# Shaping a minibinder for a DUF4314 protein, one mutant at a time

The surface this binder covers is a patch of strands and loops with a short stretch of helix at one edge. Hydrophobic side chains lie across it, among charged groups and exposed backbone. It belongs to a DUF4314 domain-containing protein from a Planctomycetaceae bacterium, and the sequence used may be just one domain of that protein.

Target sequence: MAKRKAKPSSGDRVVMRDGATMPEFDSLPIGGWSGMVMEVQGRGAAQKIILEWDAATLDKMPAEYQAHCESQGLFHGYACIPLDDVELGED

Starting binder, 77 residues: MSRVERAVERLSPEERRGIERWFRRLARRDLSEEEVRRVLRSVVRANREEYPELSDEEIEELIEYMLRRVLELRAAQ

A model of the two together, with the target as the first chain:
């Protein structure tokens, strides 16, 4: 293990844990999706990260999810994900 | 003062600093005004439970409030 109890912070690369799903689009598994942390919000168990998906993730992102975001006035390139669903990524 | 403005004023100093830091980063991105609005909406809706006192209409007002702040920061750069 590279670090004990490390939490993601701004600028860190992160990867979604197995079993994670896209908030408000629960049928979409996002395990293995990766990106960069923009900011950490909230406290304790309610903490979430604002992240920007990387190019590899955008390349594999289902068109159905992108269309959903467009229809809801959302931006598919960013997400806000519970901290418990996220791990620090490997370099 | 609207309910949205009151909710914003309840933020702790630490919360305000984190949000302002993120807004500055967002202001610097090569994103259109509409794209910034969509990013803000994505984040606010993901945190809907943090605003139990606001109606869905007031959530949209919060998004526009945040957008105005980001655009002000963009203009100042």
């Amino acid at each position: 293990m590279a670090k004990r109890k490390a939490k993601p912070s701004s600028g860190d690369r992160v990867v979604m844990r197995d079993g994670a799903t896209m908030p408000e689009f629960d049928s979409l598994p996002i395990g293995g999706w990766s990106g960069m942390v923009m900011e950490v919000q909230g406290r304790g168990a309610a903490q979430k990260i604002i992240l920007e998906w990387d190019a590899a993730t955008l390349d594999k992102m289902p068109a159905e999810y992108q269309a959903h975001c467009e229809s809801q006035g959302l931006f598919h390139g960013y997400a806000c994900i519970p901290l418990d669903d996220v791990e620090l990524g490997e370099d | 003062m609207s309910r949205v403005e009151r909710a914003v004023e309840r933020l702790s100093p630490e919360e305000r600093r984190g949000i302002e830091r993120w807004f500055r980063r967002l202001a610097r991105r090569d994103l259109s005004e509409e794209e910034v609005r969509r990013v803000l909406r994505s984040v606010v809706r993901a945190n809907r439970e943090e605003y139990p006192e606001l109606s869905d209409e007031e959530i949209e007002e919060l998004i526009e409030y945040m957008l105005r702040r980001v655009l002000e920061l963009r203009a100042a750069q």

The structures and outcomes here are all predictions, with no binding measurements behind them. The binder meets the target mainly through its second and third helices and the loop between them. Every change is to the binder, and each mutant is built on, and compared with, the best design so far.

## 1. What happens on changing arginine 41 to lysine and arginine 45 to phenylalanine?

Both sit in helix 3. Arg41 hydrogen-bonds to the target's Gly73 backbone and rests against Leu74, while Arg45 only grazes the target.

Result: The predicted effect is negative. Lys41 keeps the Leu74 contact but bonds to the target's Gln72 backbone instead. Phe45 finds no steady partner, so it may be a needlessly exposed ring.

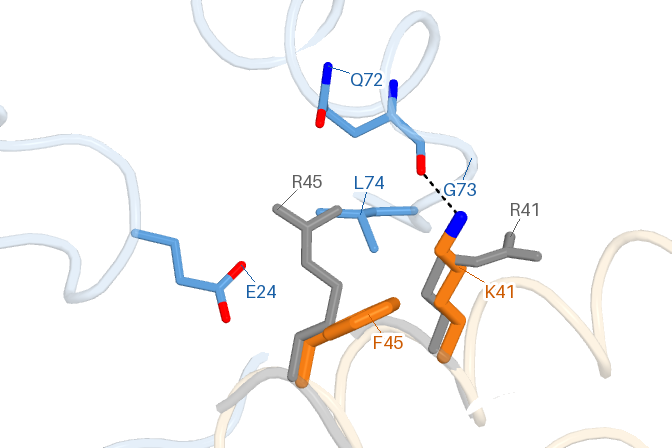
Arginine 41 to lysine and arginine 45 to phenylalanine near target Gln72, Gly73 and Leu74, with old side chains gray, new ones orange and target residues blue. Only one of the repeated predictions is pictured each time, with dashes for its possible hydrogen bonds; the description keeps to bonds found in a majority of the models.

## 2. What about arginine 25 to tyrosine with leucine 26 to valine?

In helix 2, Arg25 hydrogen-bonds to the target's Ser10, and Leu26 brushes its Tyr78.

Result: This pair has a negative predicted effect. Tyr25 trades Ser10 for contact with target Met38 and Tyr78 and a hydrogen bond to Glu52. The shorter Val26 loses touch with the target. Either change could be responsible.

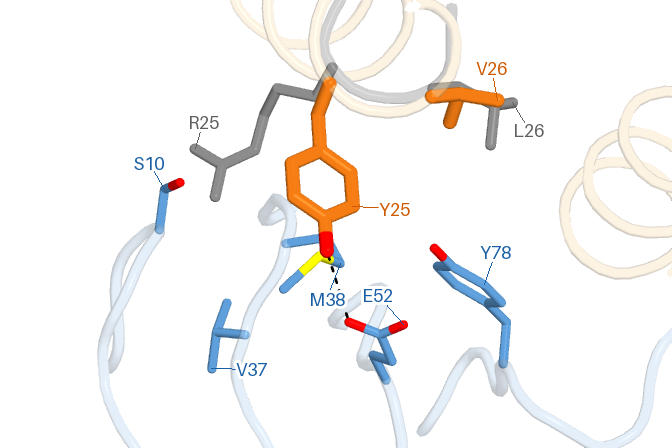
Arginine 25 to tyrosine and leucine 26 to valine, with target Ser10, Met38, Glu52 and Tyr78.

## 3. How do arginine 29 to leucine, glutamate 49 to glutamine and glutamate 50 to glutamine fare?

Arg29, in the loop, forms a salt bridge with target Glu52. In helix 3, Glu49 forms another with target Lys48, and Glu50 makes only glancing contact.

Result: The predicted effect is strongly negative. Leu29 settles against target Tyr78, but both glutamines merely skim the surface. Losing two salt bridges at once is a plausible cause.

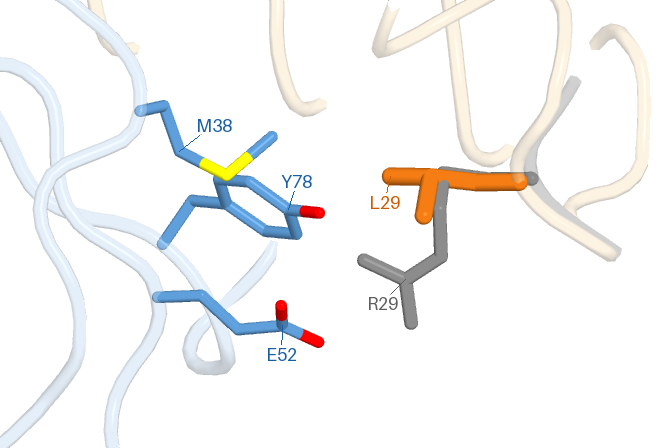
Arginine 29 to leucine, with target Met38, Glu52 and Tyr78.

## 4. What does leucine 26 to phenylalanine do?

Leu26 lies at the fringe of the interface, just reaching the target's Tyr78.

Result: The prediction is negative. Phe26 makes fuller contact with Tyr78, and the binder's Arg25 and Arg29 gain contacts too. These gains do not explain the decline.

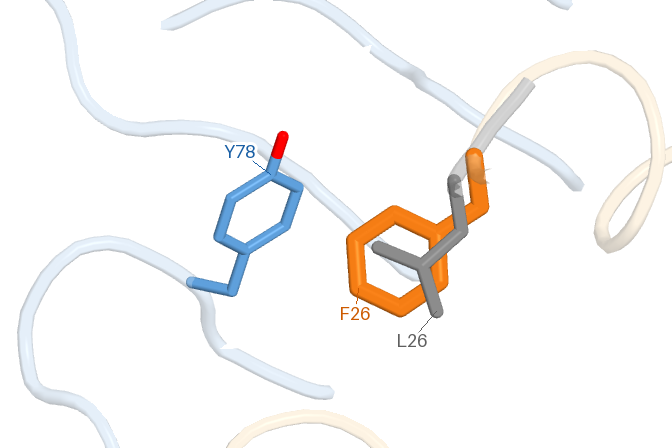
Leucine 26 to phenylalanine beside target Tyr78.

## 5. What follows from glycine 18 to arginine and arginine 45 to glutamine?

Gly18, in helix 2, has no side chain and hardly meets the target's Glu39. Arg45 lightly touches target Glu24, Gln72 and Leu74.

Result: The predicted effect is positive, and this mutant becomes the best design so far. Arg18 lies along Glu39 and hydrogen-bonds to the backbone of target Val40 and Gly42, while Gln45 stays peripheral. Arginine's reach and hydrogen-bond donors suit exposed backbone carbonyls, though this pair cannot show which change matters.

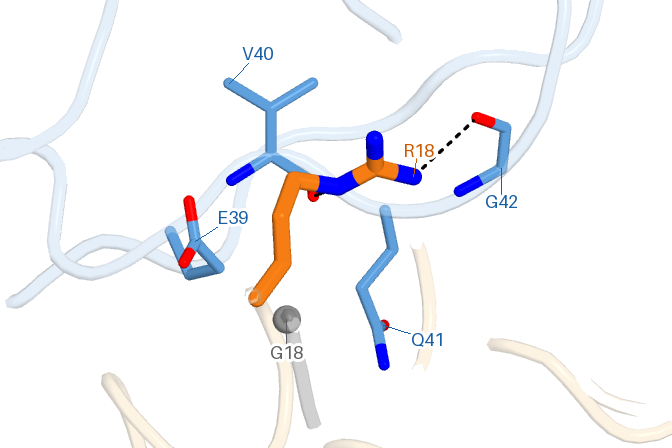
Glycine 18 to arginine, with target Glu39, Val40, Gln41 and Gly42.

## 6. How does alanine 46 to serine fare?

Ala46, in helix 3, rests against the target's Cys80 and makes a backbone hydrogen bond to its Lys48.

Result: Here the predicted effect is negative. Ser46 keeps both contacts and adds none. In this setting, its hydroxyl may give up water without finding a partner.

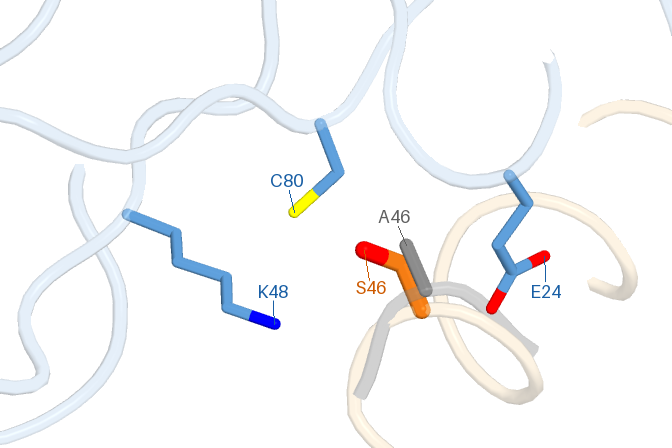
Alanine 46 to serine, with target Glu24, Lys48 and Cys80.

## 7. What about valine 43 to phenylalanine, alanine 46 to arginine and glutamate 49 to glycine?

Along helix 3, Val43 touches target Ile50, Ala46 meets Lys48 and Cys80, and Glu49 pairs with Lys48.

Result: A strongly negative effect is predicted. Phe43 spreads across target Gln41, Ile50 and Cys80, and Arg46 forms a salt bridge with Glu24. However, positions 46 and 49 both lose their bonds to Lys48. Two bulky side chains may crowd a close fit, and glycine may loosen the helix.

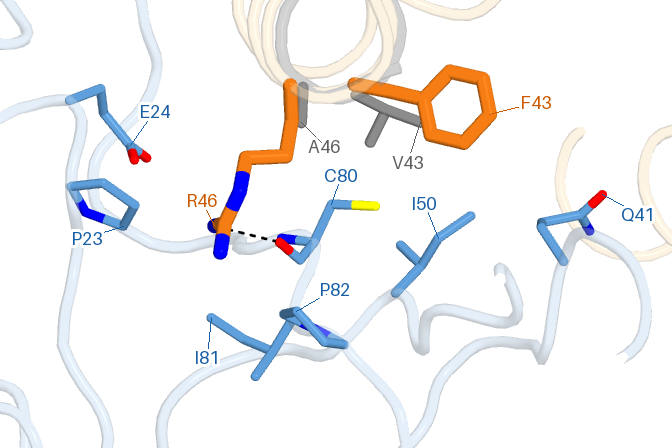
Alanine 46 to arginine and valine 43 to phenylalanine, with target Glu24, Gln41, Ile50 and Cys80.

## 8. What comes of glutamate 15 to glutamine with arginine 18 to glycine?

In helix 2, Glu15 now has a salt bridge with the target's Arg43, and Arg18 holds the stretch from Glu39 to Gly42.

Result: The predicted effect is negative. Gln15 and Gly18 only skim the target, and the binder's Arg25 slips off target Met38. The lost salt bridge, the lost backbone bonds or both could account for it.

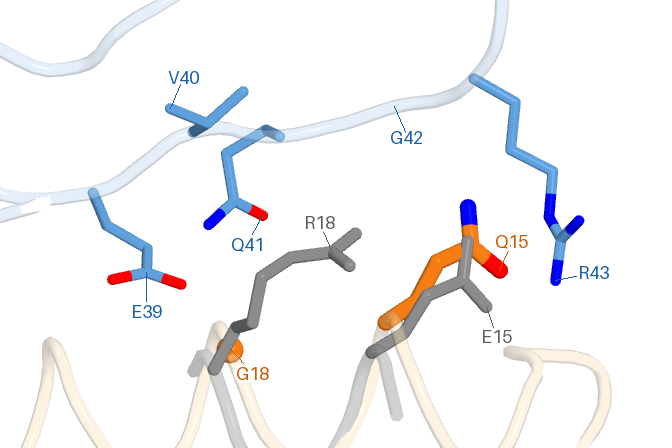
Arginine 18 to glycine and glutamate 15 to glutamine, with target Glu39, Val40, Gly42 and Arg43.

## 9. What do isoleucine 19 to leucine, serine 42 to glycine and alanine 46 to serine do together?

Ile19, in helix 2, has no steady target contact. In helix 3, Ser42 touches target Leu74 and bonds to the Phe75 backbone, while Ala46 meets Lys48 and Cys80.

Result: Together they have a positive predicted effect, giving a new best design so far. Leu19 stays off the target and Gly42 hardly touches it, but Ser46 adds a hydrogen bond to Lys48. The binder's Trp22 gains contact with target Met38 and Tyr78, and its Leu31 with Phe75, although Glu49 loses its salt bridge.

Ser46 alone was unfavorable, so context matters. Perhaps removing the side chain at 42 lets the helix settle where the hydroxyl finds a partner.

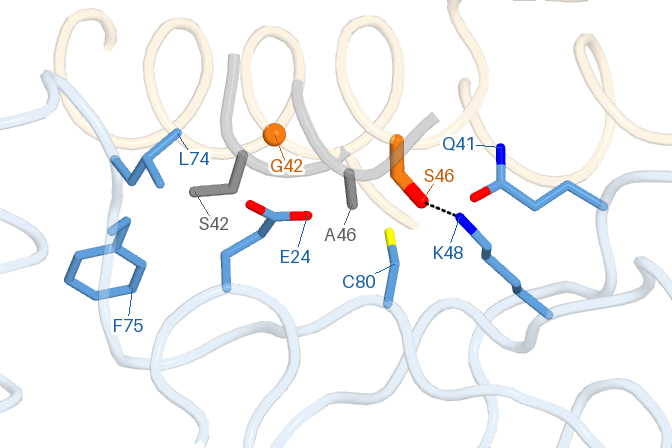
Alanine 46 to serine and serine 42 to glycine, with target Lys48, Leu74, Phe75 and Cys80.

## 10. What does arginine 18 to glycine do alone?

Arg18 currently lies against the target's Glu39 and bonds to its Gly42 backbone.

Result: On its own, the change has a negative predicted effect. Gly18 keeps only a trace of contact with Glu39, and the binder's Trp22 leaves target Tyr78. This isolates Arg18 as useful, probably because it anchors this end of helix 2.

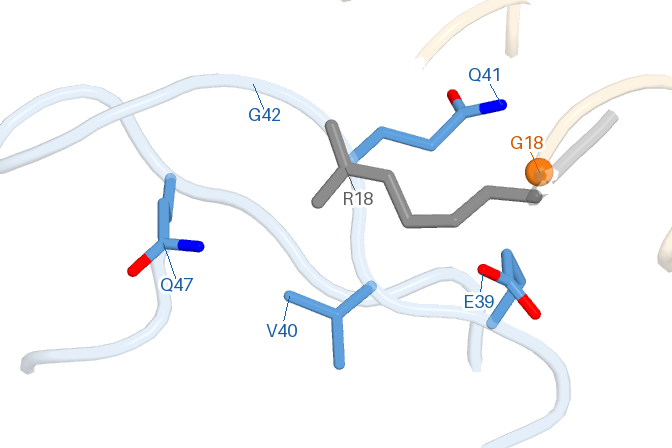
Arginine 18 to glycine, with target Glu39, Val40, Gln41 and Gly42.

## 11. How about valine 43 to leucine and glutamate 50 to valine?

Val43 nestles against target Ile50 and Cys80. Glu50, further along helix 3, has no steady partner.

Result: The prediction comes out negative. Leu43 is larger yet only grazes Ile50, and Val50 stays clear of the target. Despite some gains elsewhere, the binder's Arg18, Arg21 and Arg25 each lose a polar contact. Leucine's shape may fit poorly, though Val50 could also contribute.

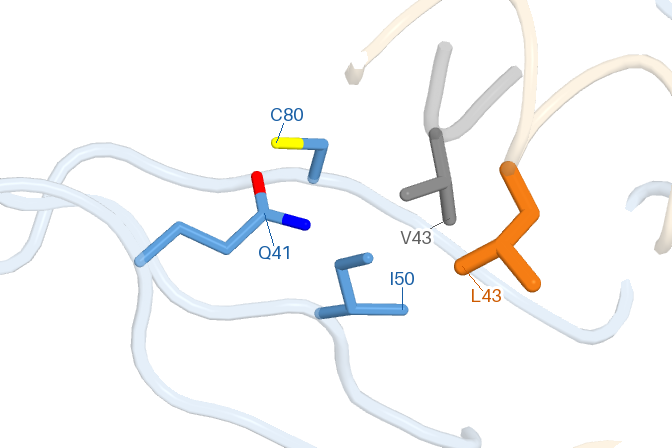
Valine 43 to leucine, with target Gln41, Ile50 and Cys80.

## 12. What follows from glutamate 15 to leucine, arginine 29 to histidine and arginine 38 to lysine?

Each has a salt bridge: Glu15 with target Arg43, Arg29 with Glu52, and Arg38 with Glu70. From helix 3, Arg38 also bonds to the target's backbone and lies across Gly73, Leu74 and Phe75.

Result: The combined predicted effect is negative. Leu15 leans on Arg43, and His29 bonds to target Tyr78 instead of Glu52. Lys38 keeps its salt bridge but loses the backbone bonds, which arginine's branched tip is better equipped to make. Any of these losses may count.

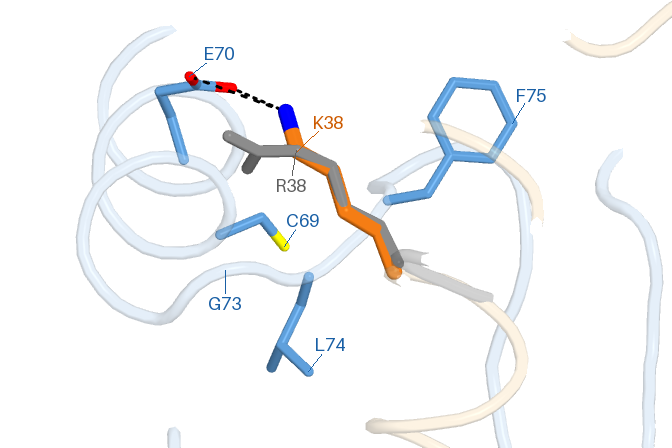
Arginine 38 to lysine, with target Glu70, Gly73, Leu74 and Phe75.

## 13. What happens with arginine 29 to tyrosine and valine 43 to tryptophan?

Arg29 touches target Met38 and pairs with Glu52. Val43 sits against target Ile50 and Cys80.

Result: The predicted effect is strongly negative. Tyr29 contacts Met38, Glu52 and Tyr78, with a hydrogen bond replacing the salt bridge. Trp43 reaches target Gln41 but leaves Cys80. The binder's Leu31 and Glu35 both lose target Phe75, suggesting that the large rings shift the binder.

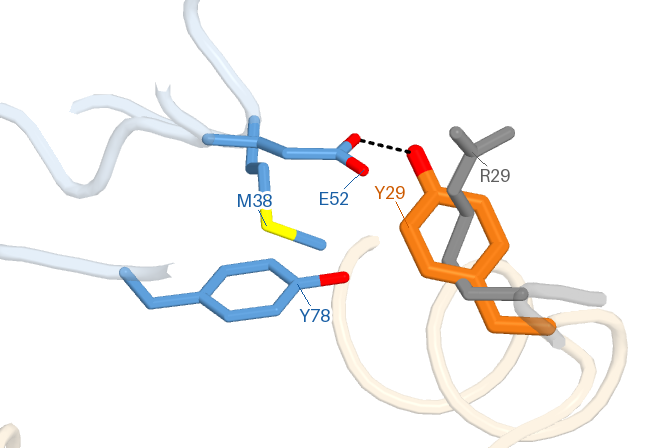
Arginine 29 to tyrosine, with target Met38, Glu52 and Tyr78.

## 14. What does glutamate 15 to leucine do by itself?

Glu15 pairs with the target's Arg43 at the edge of the interface.

Result: The predicted effect is neutral, and the change is not kept. Leu15 gives up the salt bridge and rests on target Gly42. That bridge seems dispensable, perhaps because it is exposed to water. Suspicion for mutant 12 therefore shifts toward His29 or Lys38.

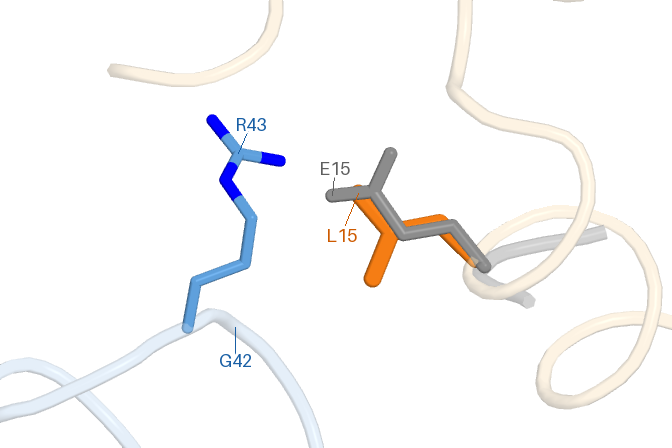
Glutamate 15 to leucine, with target Gly42 and Arg43.

## 15. How do arginine 25 to tryptophan and glutamate 35 to glutamine fare?

Arg25 bonds to target Ser10 and lies against Met38. Glu35, in helix 3, touches target Phe75.

Result: A negative effect is predicted. Gln35 keeps its contact, while Trp25 covers target Met36 and Met38 but drops the Ser10 bond. The binder's Trp22 loses Met38 and Tyr78. As with tyrosine earlier, a ring at 25 may be a poor substitute for arginine's flexible, polar reach.

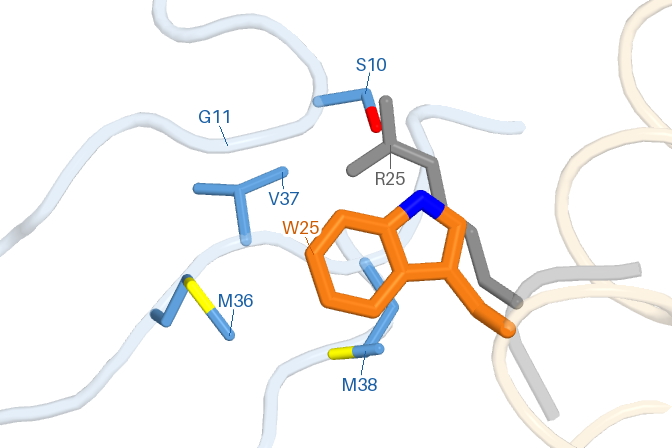
Arginine 25 to tryptophan, with target Ser10, Met36, Val37 and Met38.

## 16. What about tryptophan 22 to phenylalanine?

Trp22 sits in the middle of helix 2, touching the target's Met38, Glu39, Ile50 and Tyr78.

Result: The predicted effect is positive, making this the best design so far. Phe22 keeps all of those partners except Tyr78, which the binder's Leu26 picks up. Its Arg25 gains hydrogen bonds to the backbone of target Val37 and Met38. The smaller ring may let the helix sit more snugly.

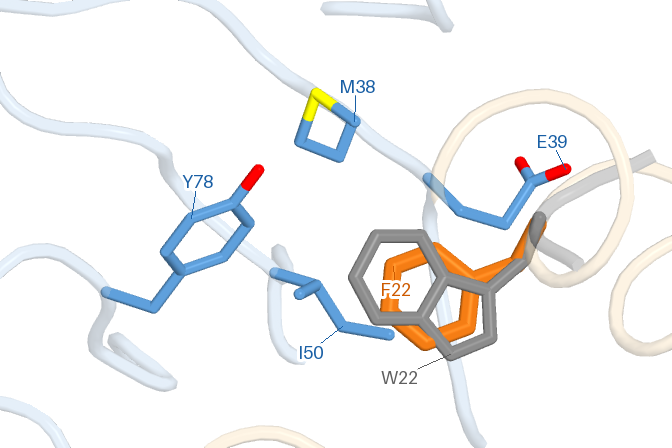
Tryptophan 22 to phenylalanine, with target Met38, Glu39, Ile50 and Tyr78.

## 17. What comes of arginine 18 to methionine with valine 43 to tryptophan?

Arg18 touches target Glu39 and Val40 and bonds to the Gly42 backbone. Val43 contacts target Ile50 and Cys80 and makes a backbone hydrogen bond to Gln41.

Result: This mutant's predicted effect is negative. Met18 lies against Glu39 and Gln41 but cannot replace arginine's hydrogen bond. Trp43 touches Gln41, Ile50 and Cys80 without the backbone bond. Both losses are plausible causes.

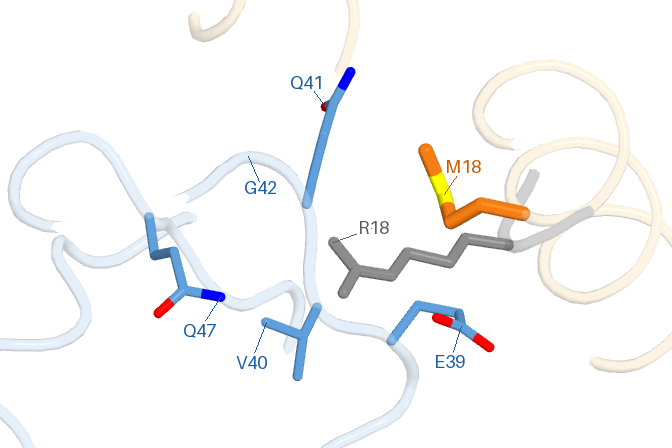
Arginine 18 to methionine, with target Glu39, Val40, Gln41 and Gly42.

## 18. What does glutamate 35 to lysine do?

Glu35, near the start of helix 3, leans on the target's Phe75 ring.

Result: The prediction is essentially unchanged, so Glu35 stays. Lys35 touches the same ring, although the binder's Leu31 loses it. The contact probably relies on the side chain's carbon stem more than its charge.

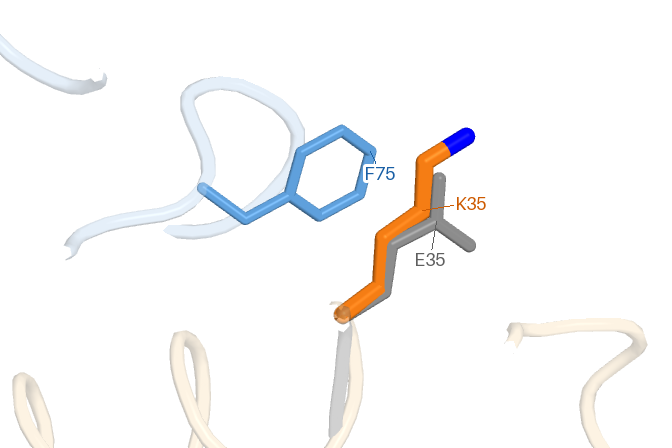
Glutamate 35 to lysine beside target Phe75.

## 19. How do asparagine 47 to alanine and arginine 69 to valine fare?

Asn47, in helix 3, rests against the target's Gln41. Arg69, in helix 4, has no steady target contact.

Result: The predicted effect is neutral, and neither change is kept. Ala47 only brushes Gln41, and Val69 stays off the target. Neither original side chain appears essential.

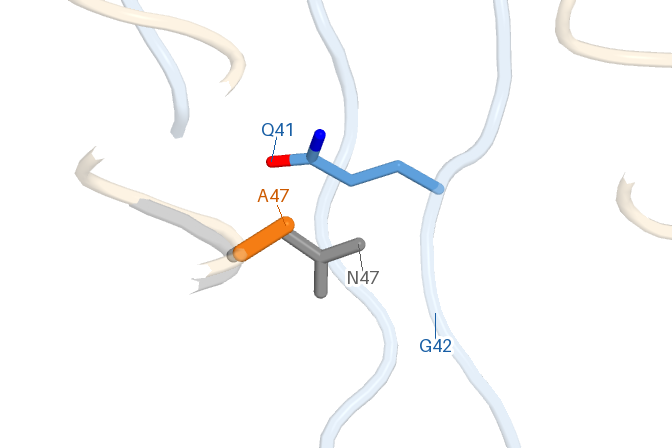
Asparagine 47 to alanine, with target Gln41 and Gly42.

## What this target wants from a binder

The overall best design is mutant 16, which carries Arg18, Leu19, Phe22, Gly42, Gln45 and Ser46. Its predicted binding is far better than the starting design's, and its interface is modelled with confidence.

Final sequence: MSRVERAVERLSPEERRRLERFFRRLARRDLSEEEVRRVLRGVVQSNREEYPELSDEEIEELIEYMLRRVLELRAAQ

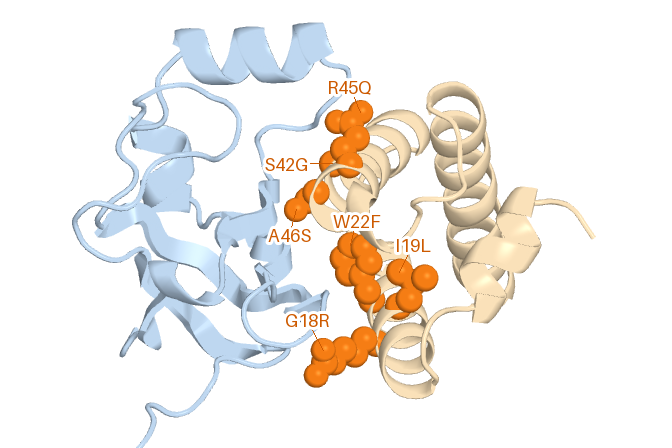
The whole final complex, with the target pale blue, the binder pale orange and side chains that differ from the start as orange spheres.

The predictions favor moderately sized hydrophobic side chains over the target's Met38, Ile50, Phe75, Tyr78 and Cys80. The binder supplies these through Phe22, Leu26, Leu31, Val39 and Val43. In single changes, phenylalanine beats tryptophan at 22, and leucine beats phenylalanine at 26.

Around that core, they favor long hydrogen-bond donors. The binder's Arg18, Arg25 and Arg41 reach the target's backbone, Arg21 and Arg29 pair with target Glu39 and Glu52, and Arg38 lies across target Gly73 to Phe75. Of these, only Arg18 is tested in isolation. Binder position 46 appears to suit a small residue, with serine favored only alongside Gly42 and Leu19. Positions 15, 35 and 47 look more tolerant.

The predictions argue against enlarging Val43, putting rings at 25 or 29, and stripping several salt bridges at once, although that evidence comes from combined changes. On this surface, a bigger side chain often adds contacts without improving predicted binding.